Nanobody designs against endonuclease V

Endonuclease V is a repair enzyme that cuts DNA near deaminated bases. The site studied lay on its N-terminal segment and neighbouring helices.

Target sequence: MDYNKLTLPEATEIQEDLRHKLRFDRPDAQVIYTIGGADISYNKGSEILYAAIVILNYPDMTLRSYALATGHSSFPYIPGYLAFREVPALLNAWSLLPVRPDVLVLDGQGILHPRQMGIASHFGVLTGQATIGCAKNSLYGRHADLARFKGSSTPIVDGVKHIGHLLRTKEAVKPVFISPGYGLSVNKSLEVIRQSTGRYRIPEPTRLAHNIVNDFRTGKLNPGYHEVEQPLSLF

Starting nanobody: DVQLQASGGGSVQAGGSLRLSCVASQNISSFFYIGWYRQVPGSQRERVALILYNVITYAGSVEGRFTISRDNAKNSIYLQMNNLKPEDSAVYYCRANGEGDYWGQGTQVTVSS

In silico complex, binder last:
């Protein structure tokens, strides 16, 4: 399952079709108990993609389980079209989950995209999964300068539309770019990422996904769905 | 290689219906991107209907009138075309994109006033 033979005009047409199916109607007051993180790894020069989805308790960020699957892509790595390369492999891992997380964080954009169809939005439309994009680099929108203190944030806008936030997750380190993909509001997406940030630049869901998918790529972990032994309850 | 065989075209008066079929020579159940396109002579092929994973999309000009579906057990893709208009006249092509990009040979639809 892949997009390997699509041209860029065809990919753009798909993005325009899918953007009309975006929804952001998950109530902000709805409680979140679990959060997922998604990431892809690959060996240079190979068309094999390694995909991981990790599931964490929210807001504790303790790992519950993870799903590992491979995929294939020859679609080029082009900014604004990451979904066509990576979403098929992520869907393979996602299909292994017995229970969906309440929210899934992807390494890439949500609606911070010219057509509102970053990888998190693309994945969310295809699956109905509530998603947040947490990207390392800018793609779209305008923002003011951001203070260097941990916790500082500023809106990202497209004209008068509020489409995301810039967030300083670690003092004096390049901030992250936060936007909803599907289901969540712009403000709720920021709140969830704030609660998911530890001591690193990258929030825990995608940081753990990154570590686990690299262990999978290097042969330290097997494909499939894996539950992590939970600590004994203390009274 | 996957071979796609399109059929079901023909002539019909405006307001009529046709059902197009496209049979694959191999299993296409894992194909991520499956659809119908049409082409009027002298124009480029245009998307009519698409199944992308679990999402179905239509060109604005056919939405509400055409229905795409698939039957994985029969390796088949269908296009139900209702309330046909003269502007729907074209050669209709099925497409399946997955491990490769495969096109049917086309089937002519002609809608008269």
């Amino acid at each position: 399952m892949d997009y390997n033979k699509l041209t860029l005009p065809e990919a753009t047409e798909i993005q325009e079709d899918l953007r009309h199916k975006l929804r952001f109607d998950r109530p902000d007051a709805q409680v979140i108990y679990t959060i997922g993180g998604a990431d892809i790894s690959y060996n240079k020069g190979s068309e094999i993609l390694y995909a991981a989805i990790v599931i964490l308790n929210y807001p504790d960020m303790t790992l519950r389980s993870y799903a590992l699957a491979t995929g294939h892509s020859s679609f080029p790595y082009i900014p604004g079209y990451l979904a066509f390369r990576e979403v098929p492999a992520l869907l393979n891992a996602w299909s292994l989950l017995p229970v969906r997380p309440d929210v899934l964080v992807l390494d890439g954009q949500g609606i911070l995209h010219p057509r509102q169809m970053g990888i998190a939005s693309h994945f969310g439309v295809l699956t109905g999964q509530a998603t947040i994009g947490c990207a390392k680099n800018s793609l779209y929108g305008r923002h003011a300068d951001l203070a260097r203190f941990k916790g500082s944030s500023t809106p990202i806008v497209d004209g008068v539309k509020h489409i995301g936030h810039l967030l300083r997750t670690k003092e004096a380190v390049k901030p992250v770019f936060i936007s909803p993909g599907y289901g969540l509001s712009v403000n709720k997406s920021l709140e969830v990422i704030r609660q998911s940030t530890g001591r690193y630049r990258i929030p825990e869901p995608t940081r753990l996904a990154h570590n686990i998918v690299n262990d999978f790529r290097t042969g330290k972990l097997n494909p499939g769905y894996h539950e992590v032994e939970q600590p004994l309850s203390l009274f | 290689d996957v071979q796609l065989q399109a059929s079901g075209g023909g002539s019909v008066q405006a307001g009529g219906s046709l059902r197009l079929s496209c049979v694959a020579s191999q299993n296409i159940s894992s194909f991520f991107y499956i659809g119908w396109y049409r082409q009027v002579p002298g124009s480029q092929r245009e998307r009519v209907a698409l199944i992308l994973y679990n999402v179905i999309t239509y060109a604005g000009s056919v939405e509400g009138r055409f229905t795409i579906s698939r039957d994985n057990a029969k390796n088949s893709i269908y296009l139900q075309m209702n309330n046909l208009k003269p502007e729907d006249s074209a050669v209709y092509y099925c497409r399946a994109n997955g491990e490769g990009d495969y096109w049917g040979q086309g089937t002519q639809v002609t809608v008269s006033s």

Residues are numbered sequentially along each chain, without an antibody scheme. Nothing was measured: all structures and outcomes came from computation.

Initially, the binder's CDR1 residues Phe32 and Tyr33 and CDR2 residues Leu52, Tyr53 and Val55 covered largely hydrophobic surface. Its framework Arg47 formed salt bridges with target Glu13 and Asp17, and its CDR3 Arg95 with target Glu10. Every swap below was made in the binder's current lead, the best design up to that point.

Basically, lysine in place of Thr57 (CDR2) and asparagine in place of Arg95 pushed predicted binding far downward. Thr57 had hydrogen-bonded to target Asp17, and neutral asparagine could not reproduce the salt bridge to Glu10. No reliable pose emerged, and either swap could have been responsible.

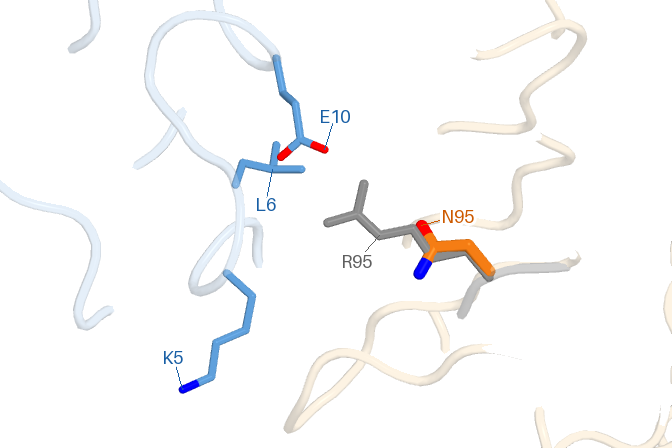
Asparagine in place of Arg95, overlaid on the earlier pose near target Lys5, Leu6 and Glu10 (old side chain gray, new orange, target blue). Each close-up shows one of several predicted models, with close polar atoms joined by dashes; the description keeps to bonds found in a majority of the models.

With leucine in place of Val55 and alanine in place of Gly100 (CDR3), modelled binding fell steeply, leaving no trustworthy pose. Val55 had nestled against target Leu18, Lys21, Val125 and Leu126, while Gly100 had no consistent contact. Leucine may have fitted poorly, or alanine may have restricted the loop.

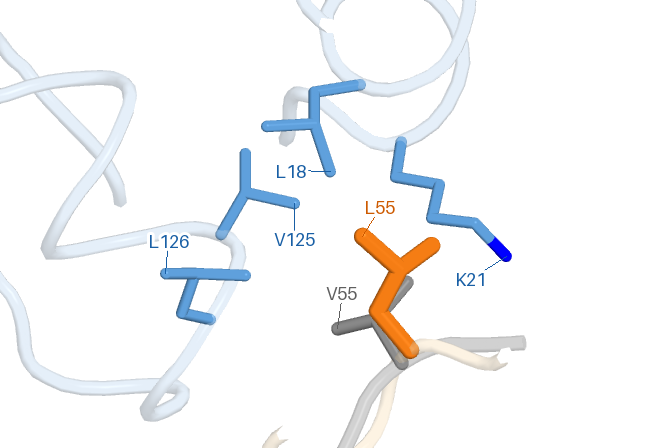
Leucine in place of Val55, with target Leu18, Lys21, Val125 and Leu126.

The design with glutamine in place of Phe32 and lysine in place of Gly98 (CDR3) was expected to bind far less avidly than the current lead. Phe32 had rested on target Met1, Tyr3, Leu91 and Leu126, whereas Gly98 only grazed Asp2. The binder could not be placed reliably, possibly because a polar amide suited that greasy patch poorly.

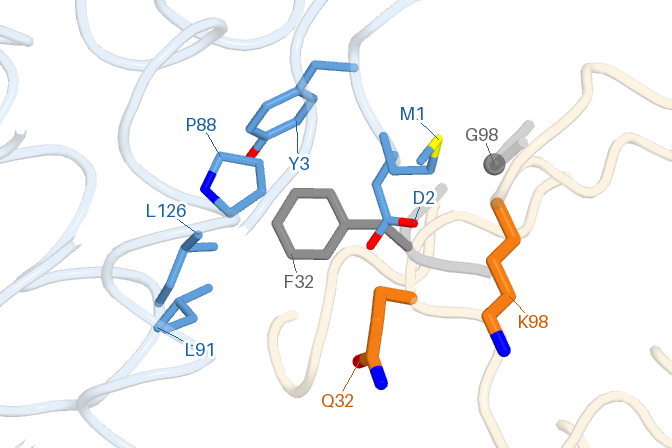
Glutamine in place of Phe32 and lysine in place of Gly98, near target Met1, Asp2, Tyr3 and Leu91.

With isoleucine in place of Ser30 (CDR1) and phenylalanine in place of Glu99 (CDR3), predicted affinity rose. Ser30 had brushed target Met1, but isoleucine kept no stable contact. Glu99 had lacked one, and phenylalanine only skimmed target Met1 and Asn4. These faint contacts did not explain the gain. Both swaps entered the current lead.

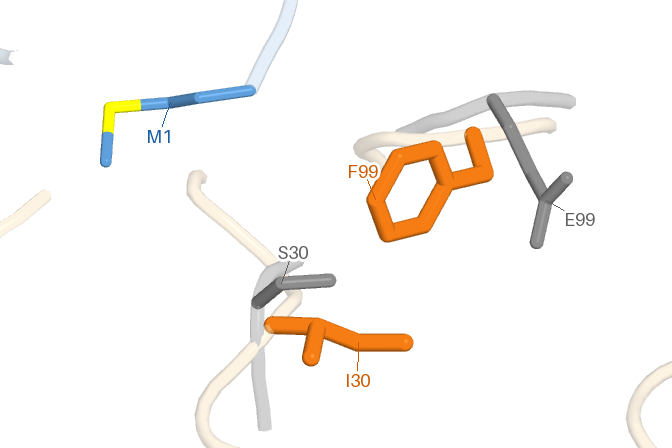
Phenylalanine in place of Glu99 and isoleucine in place of Ser30, with target Met1.

According to the model, phenylalanine in place of Tyr53 and threonine in place of Arg95 greatly decreased binding, and no dependable pose remained. Tyr53 had lain against target Met1, Leu91 and Leu126. Phenylalanine kept its ring, so losing the salt bridge to target Glu10 seemed the likelier cause, although the missing hydroxyl may have mattered.

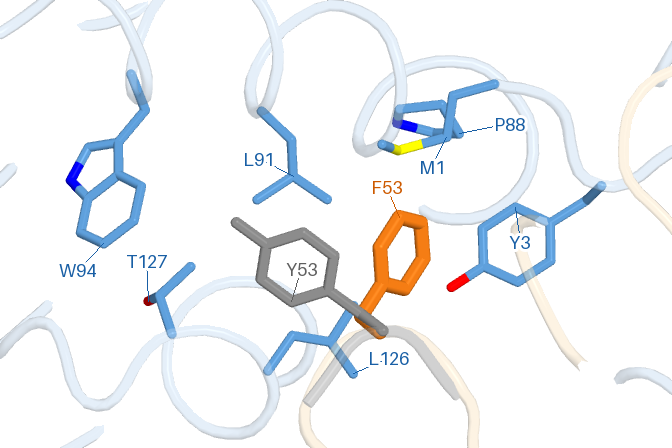
Phenylalanine in place of Tyr53, overlaid on the earlier pose near target Met1, Leu91 and Leu126.

When glutamate in place of Val55 and glutamine in place of Phe99 were introduced, predicted binding was essentially unchanged. The binder, however, docked differently. Glu55 left valine's hydrophobic patch, forming a salt bridge with target Arg199 and a hydrogen bond with Tyr200. Gln99 hydrogen-bonded to the backbone of target Gly219 and leaned on Lys220. This said little about tolerance at the original site, and neither swap was kept.

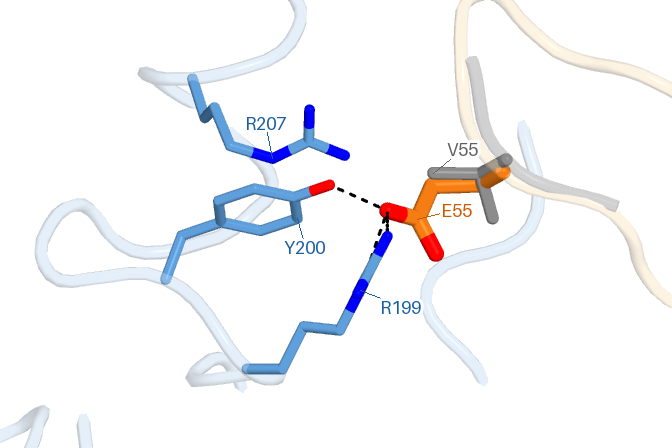
Glutamate in place of Val55, with the old binder overlaid on the new pose near target Arg199, Tyr200 and Arg207.

Isoleucine in place of Val55 and serine in place of Thr57 drove computed binding sharply downward, with no credible pose. Isoleucine added bulk where valine had met target Leu18 and Val125. Serine kept a hydroxyl but lacked threonine's methyl group, perhaps weakening the packing against target Asp17.

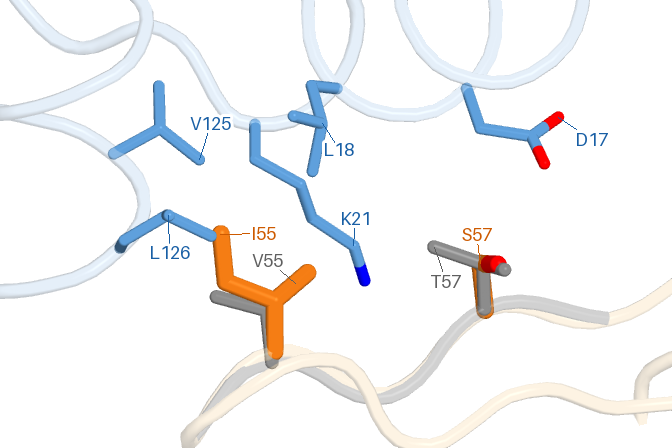
Isoleucine in place of Val55 and serine in place of Thr57, overlaid on the earlier pose near target Asp17, Leu18 and Lys21.

With lysine in place of Leu52, predicted binding fell heavily, and the model found no convincing pose. Leucine had sat among target Tyr3, Leu18 and Leu126. This lone swap probably forced a charge into a hydrophobic pocket, where shedding its water would be costly.

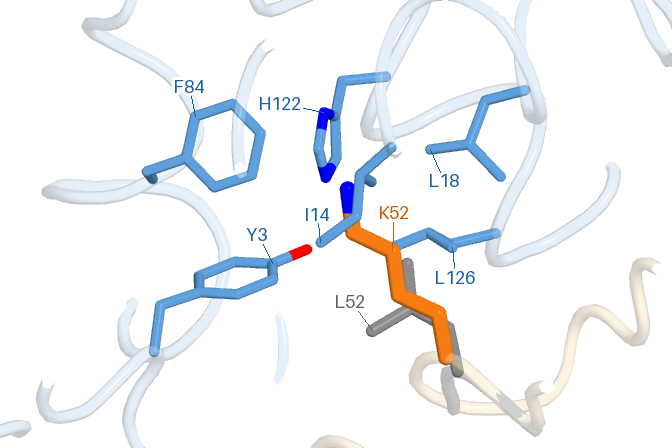
Lysine in place of Leu52, overlaid on the earlier pose near target Tyr3, Leu18 and Leu126.

The design with leucine in place of both Tyr33 and Thr57 was expected to bind more avidly than the current lead. Leu33 only brushed target Leu6 and Ile14, where tyrosine had packed. Leu57 gave up the hydrogen bond to target Asp17 but lay against Asp17, Leu18 and Lys21, while binder Val55 lost touch with Leu18 and Val125. Broader nonpolar contact at position 57 may have outweighed the losses, though neither swap was tested alone. Both were carried forward.

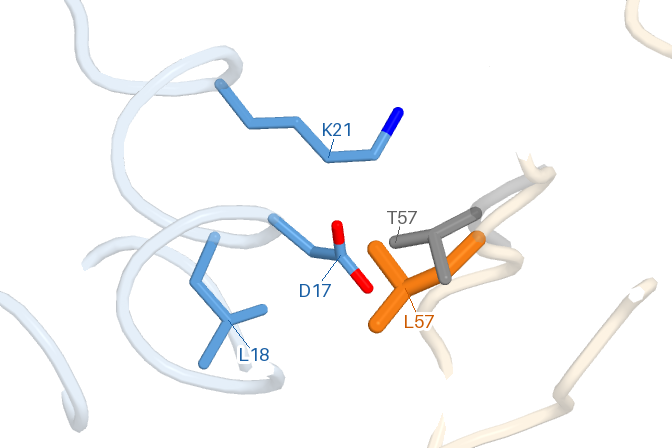
Leucine in place of Thr57, with target Asp17, Leu18 and Lys21.

With leucine in place of Phe32, modelled affinity rose. The ring had by then reached target Met1, Tyr3, Pro88, Leu91 and Leu126. Leucine kept Met1, Tyr3 and Pro88, and binder Val55 regained target Val125. A smaller hydrophobic side chain may have let the neighbouring loop settle better. This design became the current lead.

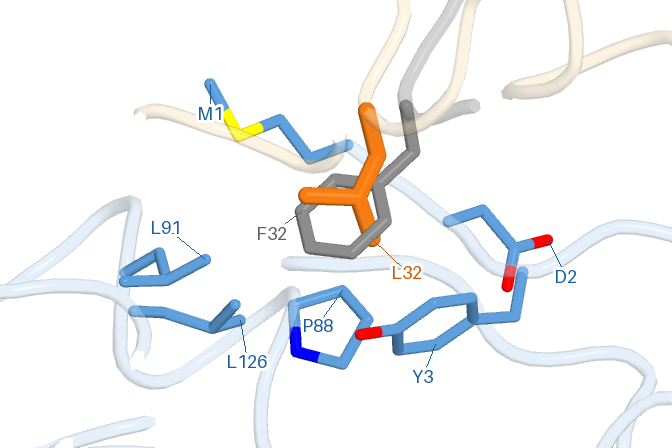
Leucine in place of Phe32, near target Met1, Tyr3, Pro88, Leu91 and Leu126.

According to the model, asparagine in place of Leu32 and arginine in place of Gly100 strongly decreased binding. Asn32 lost target Met1 and Tyr3 and only grazed Pro88. Arg100 brushed target Tyr3, where glycine had brushed Asn4. Asparagine is close to leucine in size, so its polarity was a plausible cause, though arginine may have contributed.

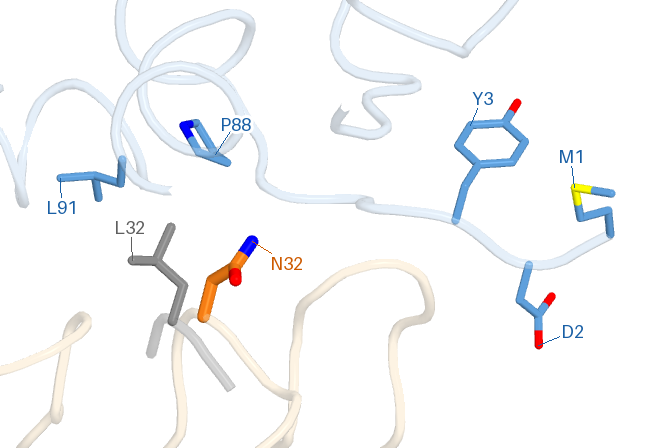
Asparagine in place of Leu32, near target Met1, Tyr3 and Pro88.

When lysine in place of Leu57 and aspartate in place of Asn97 (CDR3) were introduced, predicted binding was greatly weakened and the pose changed. Lys57 left target Asp17 and Leu18 for Asn92. Asn97 had hydrogen-bonded to the backbone of target Asn4, whereas aspartate formed a salt bridge with the target's Arg100. That pairing apparently could not replace the original contacts.

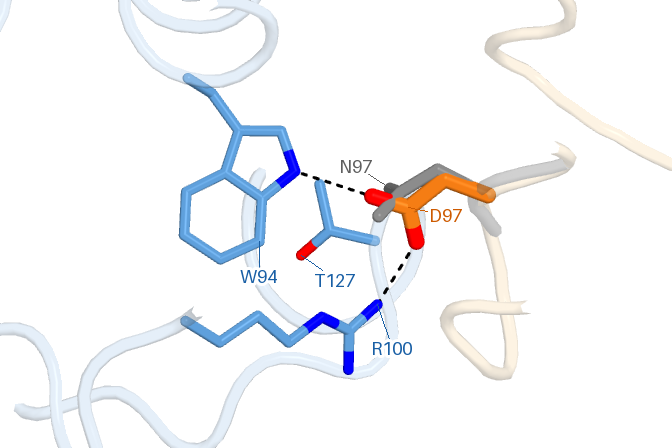
Aspartate in place of Asn97, with the old binder overlaid on the new pose near target Trp94, Arg100 and Thr127.

Phenylalanine in place of Leu32 and tyrosine in place of Arg95 sent computed binding far downward. Phe32 recovered target Leu91 and Leu126, but Tyr95 made no lasting contact, forfeiting the salt bridge to Glu10. Phenylalanine had already fared less well than leucine, and the lost charge pair probably deepened the drop.

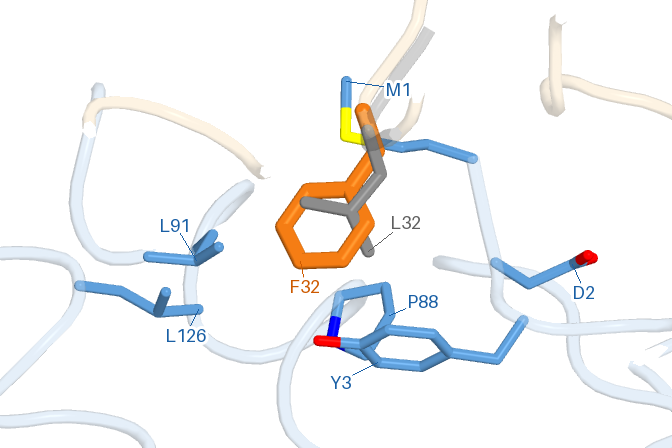
Phenylalanine in place of Leu32, near target Met1, Tyr3, Pro88, Leu91 and Leu126.

With tryptophan in place of Asn97 and serine in place of Gly98, predicted binding fell. Trp97 traded the hydrogen bond to target Asn4 for packing against Leu6, Phe75 and Phe84. Ser98 grazed target Pro88 instead of Asp2 and Asn4. The pose shifted, bringing binder Leu50 onto target Ile14 and taking binder Leu32 off target Tyr3. The added bulk may have loosened the hold on the target's N-terminus.

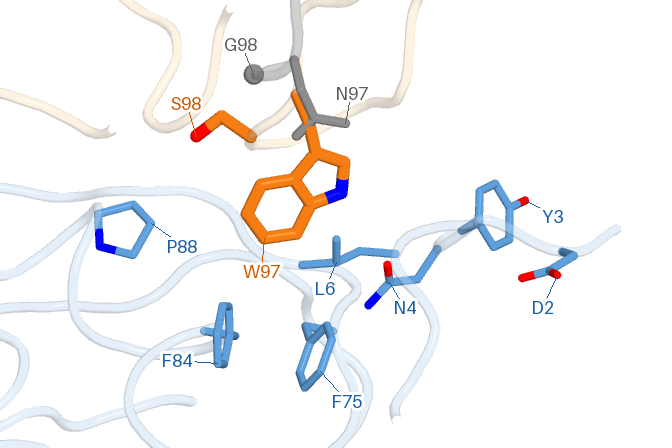
Tryptophan in place of Asn97 and serine in place of Gly98, near target Asn4, Leu6, Phe75, Phe84 and Pro88.

The design with histidine in place of Leu32 and isoleucine in place of Asn54 (CDR2) was expected to bind far less avidly than the current lead. His32 held target Pro88 but lost Met1 and Tyr3, while position 54 only skimmed target Leu126 before and after. The contacts pointed to the more polar histidine, without proving it responsible.

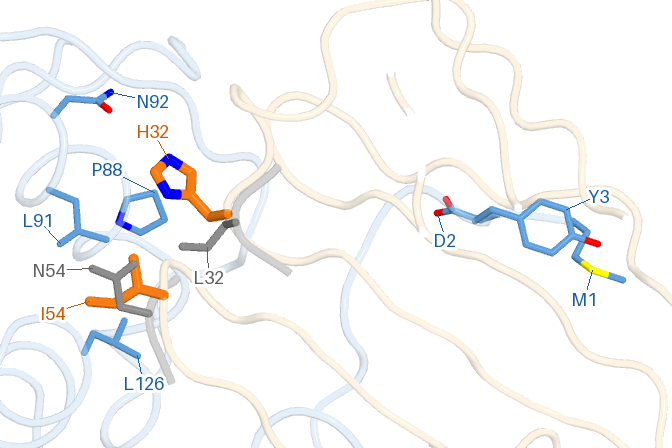
Histidine in place of Leu32 and isoleucine in place of Asn54, near target Met1, Tyr3, Pro88 and Leu126.

The best design overall carried Ile30, Leu32, Leu33, Leu57 and Phe99. It had a confidently modelled interface and was predicted to bind far better than the starting nanobody.

Final sequence: DVQLQASGGGSVQAGGSLRLSCVASQNISIFLLIGWYRQVPGSQRERVALILYNVILYAGSVEGRFTISRDNAKNSIYLQMNNLKPEDSAVYYCRANGFGDYWGQGTQVTVSS

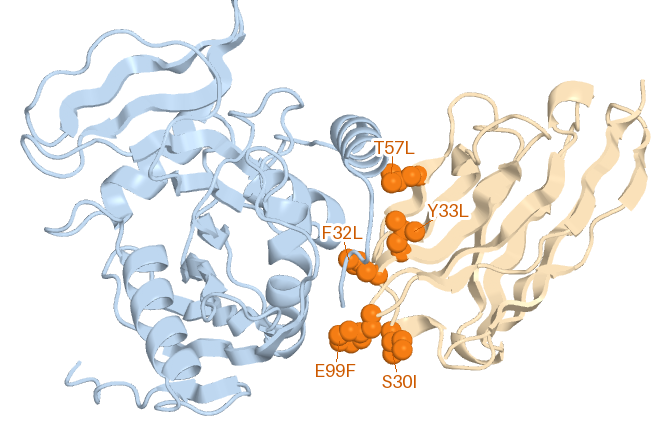
The final complex, with the target pale blue, the binder pale orange and side chains differing from the start as orange spheres.

The predictions favored a hydrophobic centre on the binder: Leu32 against target Met1, Tyr3 and Pro88; Leu52 and Tyr53 around target Leu126; compact Val55 against target Lys21, Val125 and Leu126; and Leu57 over target Asp17 and Leu18. Around it, the best design kept Arg47 paired with target Glu13 and Asp17, and Arg95 with Glu10, although Arg47 was never varied. Its Asn97 and the backbone of Phe99 hydrogen-bonded to target Asn4, with the Phe99 ring on target His72.

The clearest single-swap lessons were to prefer leucine over phenylalanine at binder position 32 and to avoid lysine at 52. More tentatively, because the swaps came in pairs, the predictions disfavored polar residues at 32, larger aliphatic ones at 55, lysine or serine at 57, and replacing Arg95 or Asn97.